# A nanobody against a Haladaptatus DUF7344 protein

Target, a DUF7344 domain-containing protein (possibly one domain of it): MSDDVLLGSGFGIKGEKYDDEAVENRLDTVFEMLADHQRRYVLRYLRETDDGIGSFDDLVKYIVAHDPESGNTERVVIRLYHTTLPKLEAAQFLTYDSGSGTVRYRSNPVVEELLDCVAYVE

Starting nanobody (VHH), 118 residues: QVQLVEYGGGSVQAGGYLRLSCVASGSTFSEYIFGWYRQAPGKERELVASINDDGIAYYADSVKGRFTISRDNAKNTVYLQMNSLKPEDTAVYYCAAFEEDDTDEDYWGQGTQVTVSS

Predicted complex (target, then binder):
């Protein structure tokens, strides 16, 4: 592991130079996903569960209770089901089984450090 | 912006069926997520079903297996097929349109009455 890679990251991210394009695209994807308030609240909730598993219904309750920009339950359900969860799943931050209503968080150290930074300034 | 008009409401006996339609005019129909909501007297409005531009549908537990939402992009129309109707389904039914992206814009129809008698 080269010292240049370690000095460049500062976060302990696996940002080795061997795969610069993948690192760049992955970081851009992380920032894009975190640029949305509902996506951030979903990831915060799931990270704090014991096993990284949550339910669609519990996510709705959490978002309505904690996101000041969420709107009412009706709006949260539509956006969560049709937009928020599909985008997070496509980016591989979670998986969603619509049959069982189960959402499983896929841990990502970069996401978790950035979520902590956002929570600090909120 | 989009304007929405609901059709197909009426009175029916329990166990019967109705098909509601919601005709959209104005902006591009394919850009929106559509939902059917209902409001019974003295109750809060509730989501019944919704459908995105790919045809993926969501259903409230109270209507799963009995109601089917669909959309016809060529006719700019969203449908709610309501089977096995119960008196509890009596309500004013509203069509709503929501942008797929993260906007606060939503559009609502005037509603159509559905009455299910025992």
């Amino acid at each position: 592991m080269s010292d240049d890679v370690l000095l460049g990251s500062g976060f302990g991210i696996k940002g080795e130079k061997y795969d610069d394009e993948a690192v760049e695209n992955r970081l851009d994807t992380v920032f894009e996903m975190l640029a949305d308030h509902q996506r951030r609240y979903v990831l915060r909730y799931l990270r704090e569960t014991d096993d990284g598993i949550g339910s669609f219904d519990d996510l709705v309750k959490y978002i309505v209770a904690h996101d000041p920009e969420s709107g009412n339950t009706e709006r949260v359900v539509i956006r969560l089901y049709h937009t928020t969860l599909p985008k997070l799943e496509a980016a591989q931050f979670l998986t969603y089984d619509s049959g069982s209503g189960t959402v499983r968080y896929r841990s990502n150290p970069v996401v978790e450090e950035l979520l902590d930074c956002v929570a600090y300034v909120e | 912006q989009v304007q929405l008009v609901e059709y197909g409401g009426g009175s029916v006996q329990a166990g019967g069926y109705l098909r509601l339609s919601c005709v959209a005019s104005g902006s591009t129909f394919s850009e929106y997520i559509f939902g059917w909501y209902r409001q019974a007297p003295g109750k809060e409005r509730e989501l019944v079903a919704s459908i995105n531009d790919d045809g993926i549908a969501y259903y409230a537990d109270s209507v799963k297996g009995r109601f089917t939402i669909s959309r016809d992009n060529a006719k700019n129309t969203v449908y709610l097929q309501m089977n096995s109707l119960k008196p509890e389904d009596t309500a004013v039914y509203y069509c709503a349109a929501f942008e797929e992206d993260d906007t606060d814009e939503d559009y609502w129809g005037q509603g159509t009455q559905v009455t299910v008698s025992s």

The site is helical and includes target residues Phe56, Asp57, Glu74, Arg75, Val77, Ile78, Tyr81, His82, Thr83 and Lys87. The nanobody faces it with its three CDR loops and part of its framework. Numbering is sequential along each chain, not an antibody scheme.

All structures and binding outcomes here come from computation, not measurement. Every swap is in the binder, and each mutant is built from and compared with the working design, the best one so far.

## The loops opposite His82 and Arg75

Q: What do p.Ile51Ser in CDR2 and p.Asp104His in CDR3 do together?

A: The mutant is about level by the score. Before and after, position 51 only grazes target His82 and position 104 only grazes target Arg75. Such marginal contacts probably make their chemistry matter little.

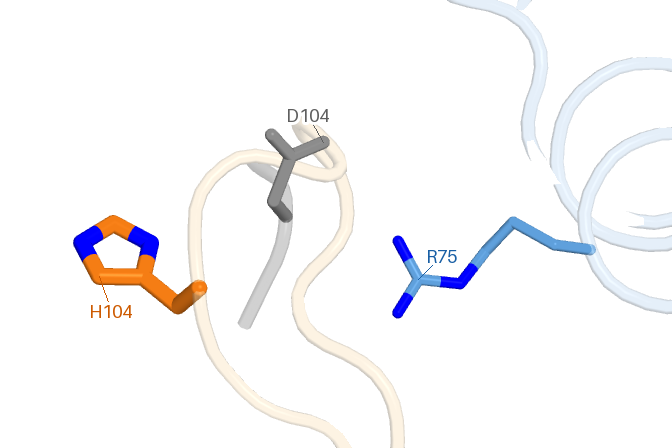
The p.Asp104His swap near target Arg75, with the old side chain gray, the new one orange and target residues blue, as in all close-ups. Throughout, dashed lines are the polar contacts of just the one model drawn; the discussion ignores those that don't recur across predictions.

Q: What about p.Ile51Val alone?

A: Predicted binding is essentially unchanged. Valine is one carbon smaller and keeps the same faint contact with target His82. The starting sequence remains the working design.

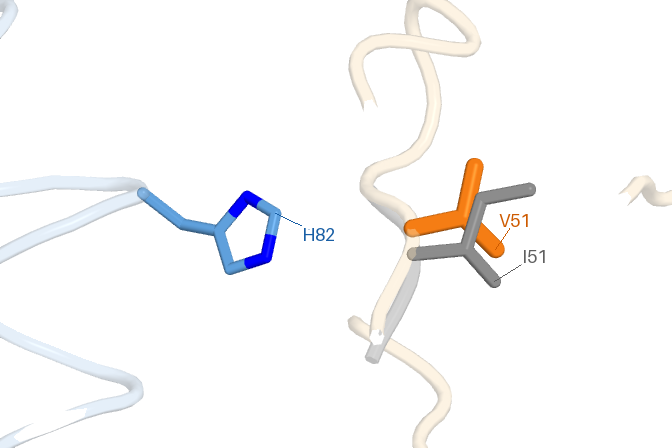
The p.Ile51Val swap with target His82.

Q: How does p.Ser50Pro in CDR2 fare with p.Asp106Thr in CDR3?

A: This is a far poorer predicted binder. Ser50 hydrogen-bonds to target His82 and Asp106 forms a salt bridge with target Arg75, whereas the mutant cannot be placed reliably on the target. Both a hydroxyl and a charge disappear, so this pair cannot tell us which matters more.

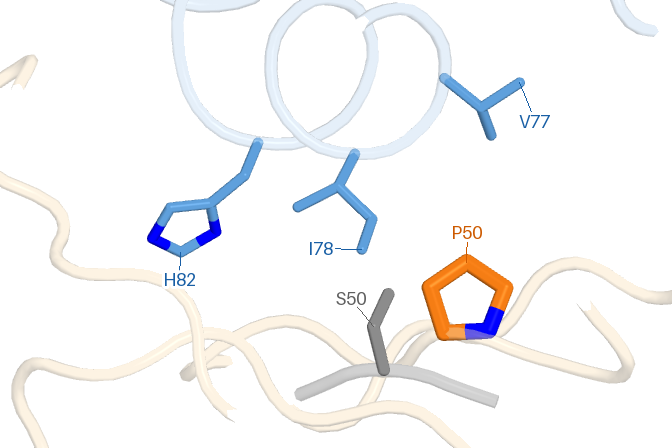
The p.Ser50Pro swap with target Val77, Ile78 and His82.

Q: What follows from p.Asn52Leu in CDR2?

A: The mutant is far inferior by the score. Asn52 rests against target His82, and with leucine no dependable binding arrangement emerges. The two are of similar size, which suggests that the polar amide or its flat shape suits the histidine.

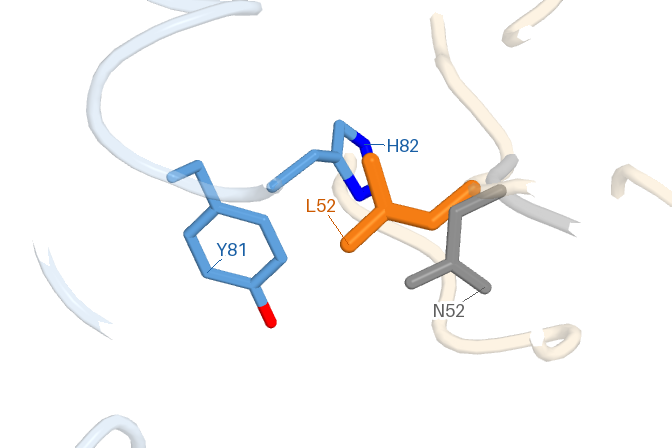
The p.Asn52Leu swap, laid onto the earlier design's pose, with target Tyr81 and His82.

Q: And p.Asp102Ala in CDR3?

A: The score hardly moves. Asp102 has no lasting contact with the target, and alanine merely brushes target Arg75. This negative charge seems dispensable.

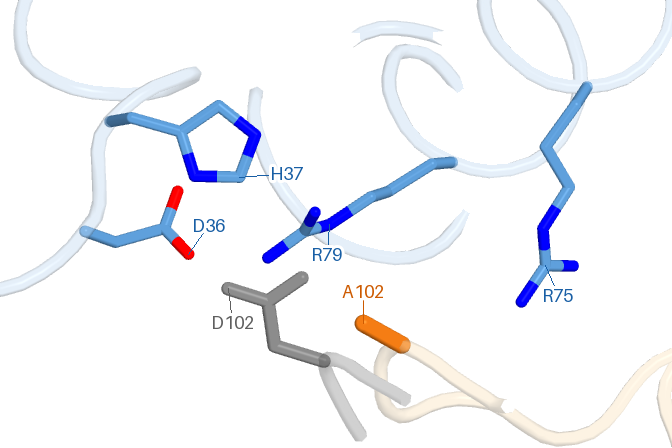
The p.Asp102Ala swap with target Asp36, His37, Arg75 and Arg79.

## Tyr81 and its neighbours

Q: What happens with p.Tyr58Trp in CDR2 plus p.Thr103Asp in CDR3?

A: The mutant is a better predicted binder and becomes the working design. Like tyrosine, Trp58 lies against target Val77 and Tyr81, but it offers a broader ring. Asp103 keeps the backbone hydrogen bond to target Arg75 and adds a salt bridge to target Arg79. Either swap could explain the gain.

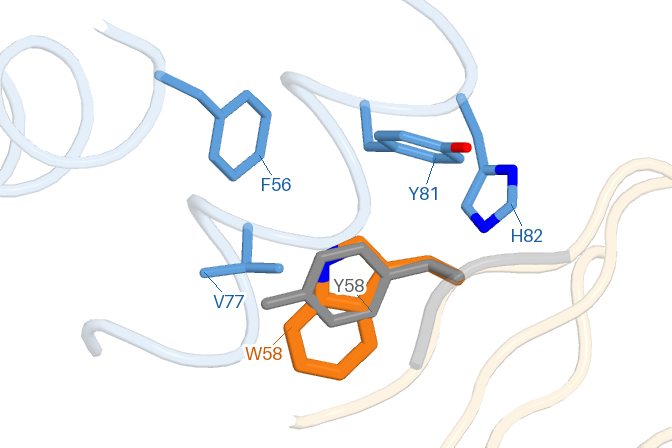
The p.Tyr58Trp swap with target Phe56, Val77, Tyr81 and His82.

Q: What is the effect of p.Ile56Ala in CDR2?

A: It is superior by the score, and Ala56 is carried forward. Binder Ile56 skims target Tyr81 and His82, while alanine skims only His82. A smaller side chain may let the loop settle more easily, but the contacts do not explain the gain.

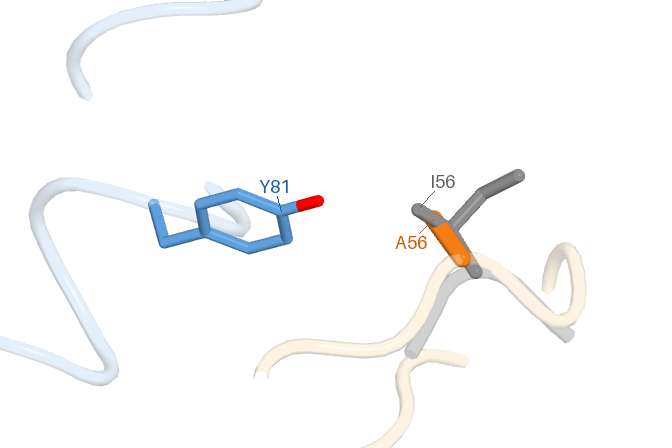
The p.Ile56Ala swap with target Tyr81.

## Around His82

Q: How do p.Ile33Leu in CDR1 and p.Ser50Ala in CDR2 work out together?

A: The result is a far poorer predicted binder. In the working design, Ile33 nestles against target Ile78 and His82, and Ser50 hydrogen-bonds to that histidine. The mutant shifts a branch in one side chain and drops the hydroxyl from the other, and its position on the target becomes uncertain. Either could be responsible.

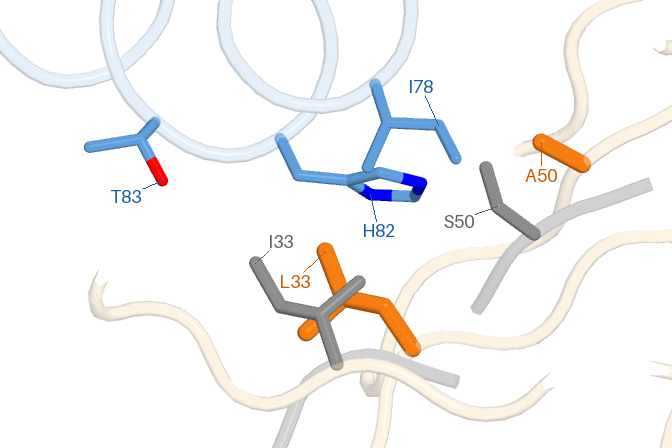
The p.Ile33Leu and p.Ser50Ala swaps with target Ile78, His82 and Thr83.

Q: What does the charge reversal p.Glu100Arg in CDR3 do?

A: By the score, the two designs are about even. Arginine keeps glutamate's contact with target Thr83 and adds a hydrogen bond to the backbone of target His82. Binder Ser50 also gains packing with His82, and Asn52 a hydrogen bond to it. The new bonds may only replace bonds to water. Glu100 stays.

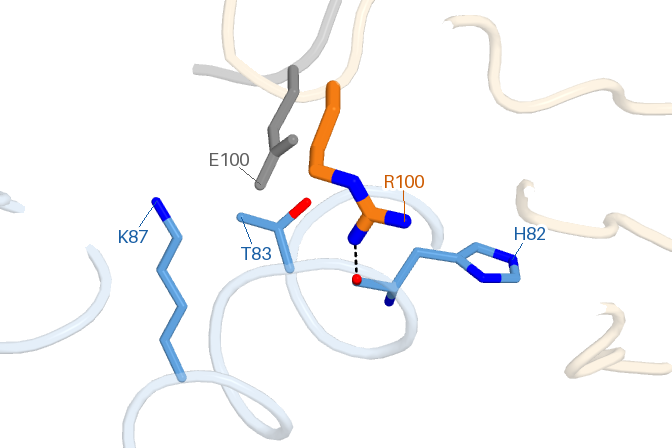
The p.Glu100Arg swap with target His82, Thr83 and Lys87.

Q: What comes of p.Ser50Arg?

A: This mutant is far inferior by the score. Serine's hydrogen bond to target His82 gives way to a complex that cannot be modelled with confidence. Arginine can donate hydrogen bonds too, but it is probably too long for this spot.

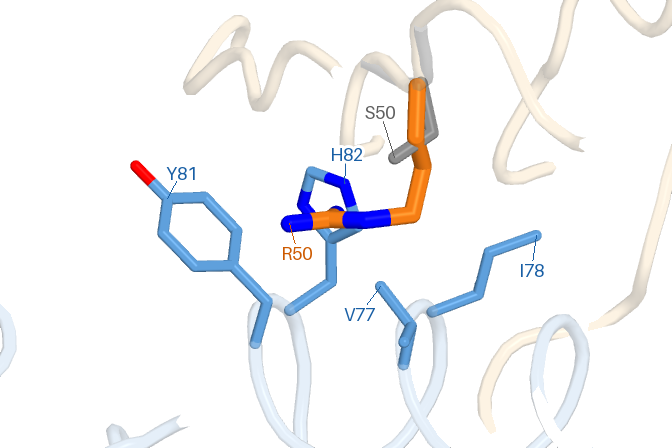
The p.Ser50Arg swap, laid onto the earlier design's pose, with target Val77, Ile78, Tyr81 and His82.

Q: And p.Ser50Ala by itself?

A: It makes a far poorer predicted binder, with no trustworthy placement. Alanine removes only the hydroxyl that bonds to target His82, so bulk cannot be the whole story at this position. This swap suffices to account for the earlier double mutant, leaving p.Ile33Leu unjudged.

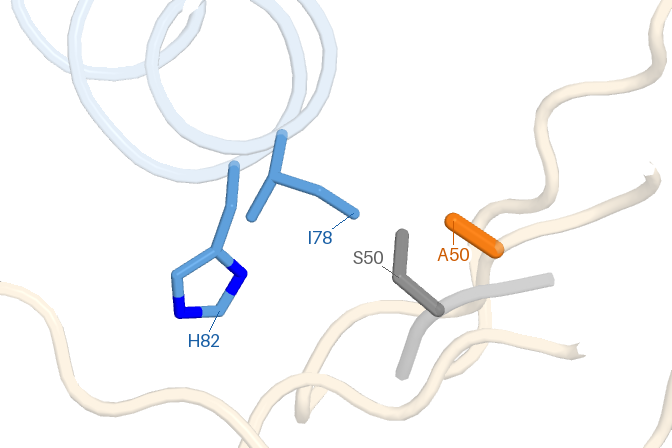
The p.Ser50Ala swap with target Ile78 and His82.

## Along the helix from Arg75 to Thr83

Q: How does p.Phe98His in CDR3 compare?

A: The mutant is superior by the score and takes over as the working design. Histidine preserves phenylalanine's contact with target Ile78 and adds a hydrogen bond to target Arg75, although binder Asp103 loses its backbone bond to that arginine. A polar ring plausibly suits this boundary between hydrophobic and charged surface.

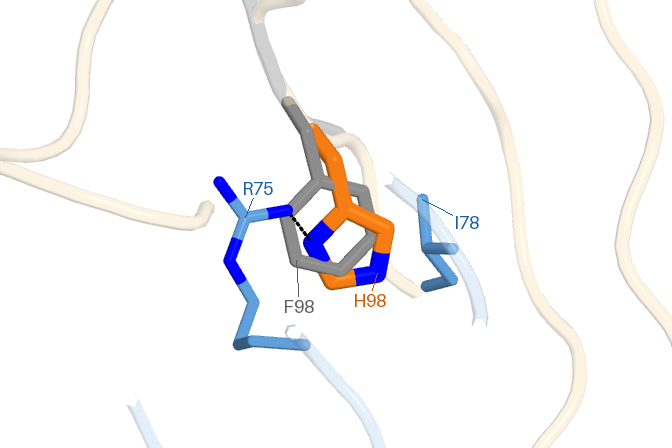
The p.Phe98His swap with target Arg75 and Ile78.

Q: What does p.Ala57Thr in CDR2 bring?

A: A poorer predicted binder results. Both residues hydrogen-bond to target Tyr81 through their backbone, so the contacts give no reason for the drop. Threonine's branched side chain may fit the loop less comfortably.

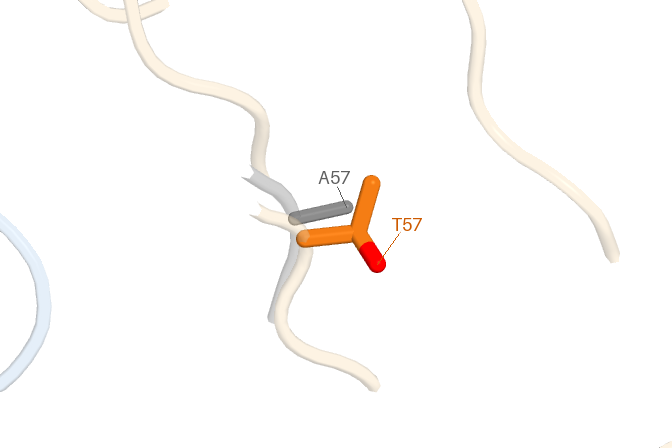
The p.Ala57Thr swap, with no target residue close enough to be drawn.

Q: What happens with p.Ser50Pro alone?

A: By the score it is far inferior. The serine that bonds to target His82 is gone, and no convincing complex is found. Proline may also distort the strand, but alanine, arginine and proline all lack a short hydroxyl side chain, which is the simplest shared explanation. The earlier pairing therefore says nothing firm about p.Asp106Thr.

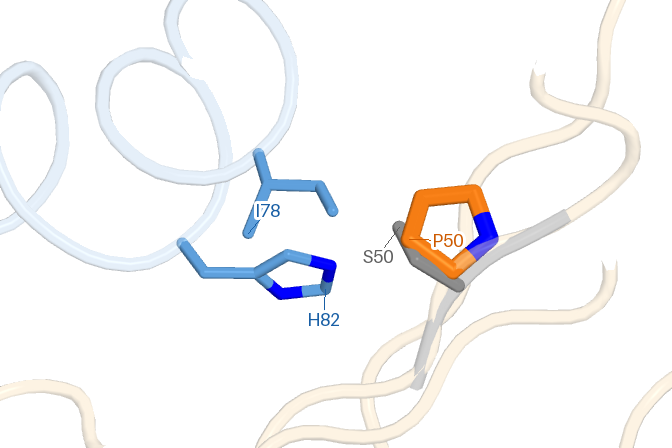
The p.Ser50Pro swap, laid onto the earlier design's pose, with target Ile78 and His82.

Q: How does p.Trp58Met turn out?

A: The mutant is a far poorer predicted binder. In the working design, Trp58 spans target Phe56, Val77 and Tyr81, but methionine reaches only the latter two. Binder Leu47 also loses contact with target Glu74, and binder Asp61 no longer sits near the like-charged target Asp57. The patch seems to favor a broad, rigid ring over a flexible hydrophobic chain.

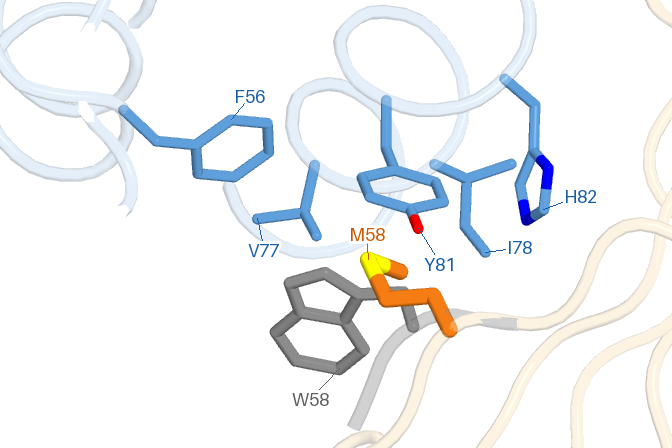
The p.Trp58Met swap with target Phe56, Val77, Ile78, Tyr81 and His82.

Q: What about p.Thr28Phe in CDR1 with p.Glu100Arg?

A: Predicted binding stays much the same, and neither swap is kept. Position 28 makes no stable target contact with either residue. Arg100 retains the packing against target Thr83 and hydrogen-bonds to both Thr83 and the His82 backbone, while binder Asn52 gains a bond to His82. Again, extra hydrogen bonds bring no clear advantage.

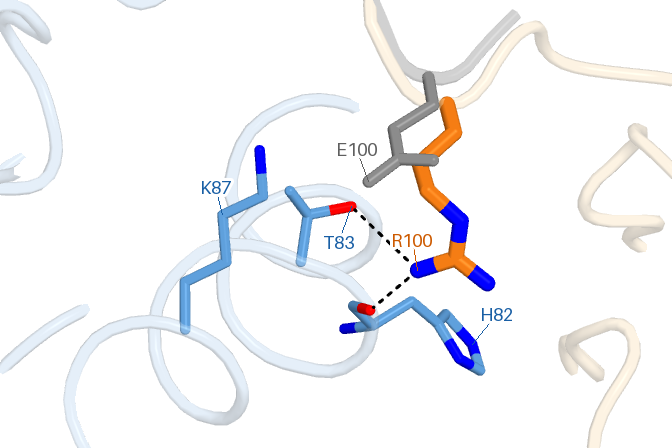
The p.Glu100Arg swap with target His82, Thr83 and Lys87.

## The whole interface

The best design carries p.Ile56Ala, p.Tyr58Trp, p.Phe98His and p.Thr103Asp. It is a far better predicted binder than the start, with moderate confidence in its modelled interface.

Final sequence: QVQLVEYGGGSVQAGGYLRLSCVASGSTFSEYIFGWYRQAPGKERELVASINDDGAAWYADSVKGRFTISRDNAKNTVYLQMNSLKPEDTAVYYCAAHEEDDDDEDYWGQGTQVTVSS

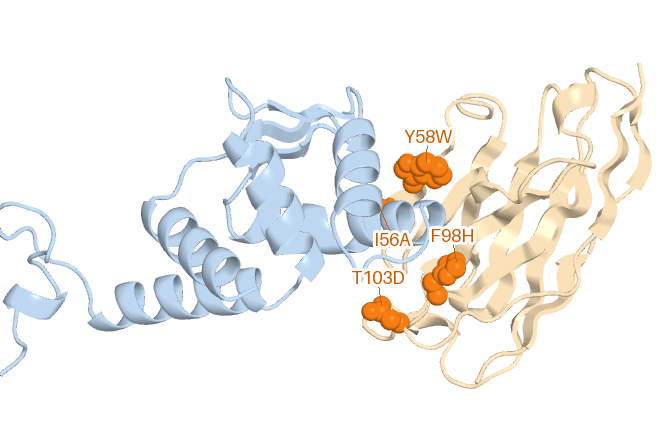
The final complex, with the target pale blue, the binder pale orange and side chains that differ from the start as orange spheres.

The predictions favor a small hydroxyl side chain at binder position 50 and asparagine at 52, both facing target His82. They favor a large aromatic at 58, over target Phe56, Val77 and Tyr81, and a polar ring at 98, between target Ile78 and Arg75. Alanine is preferred to isoleucine at 56 and to threonine at 57.

Binder Ile33 and Leu47 cover target Ile78, Tyr37 meets target Glu74, and Asp106 pairs with target Arg75, though none is tested alone. Asp103 enters only alongside Trp58, so its own value is unsettled. The swaps tried at 28, 51, 100, 102 and 104 make little difference.

Above all, the predictions favor keeping the polar residues around target His82 and the ring beside target Tyr81: avoid alanine, proline or arginine at binder position 50, leucine at 52 and methionine at 58.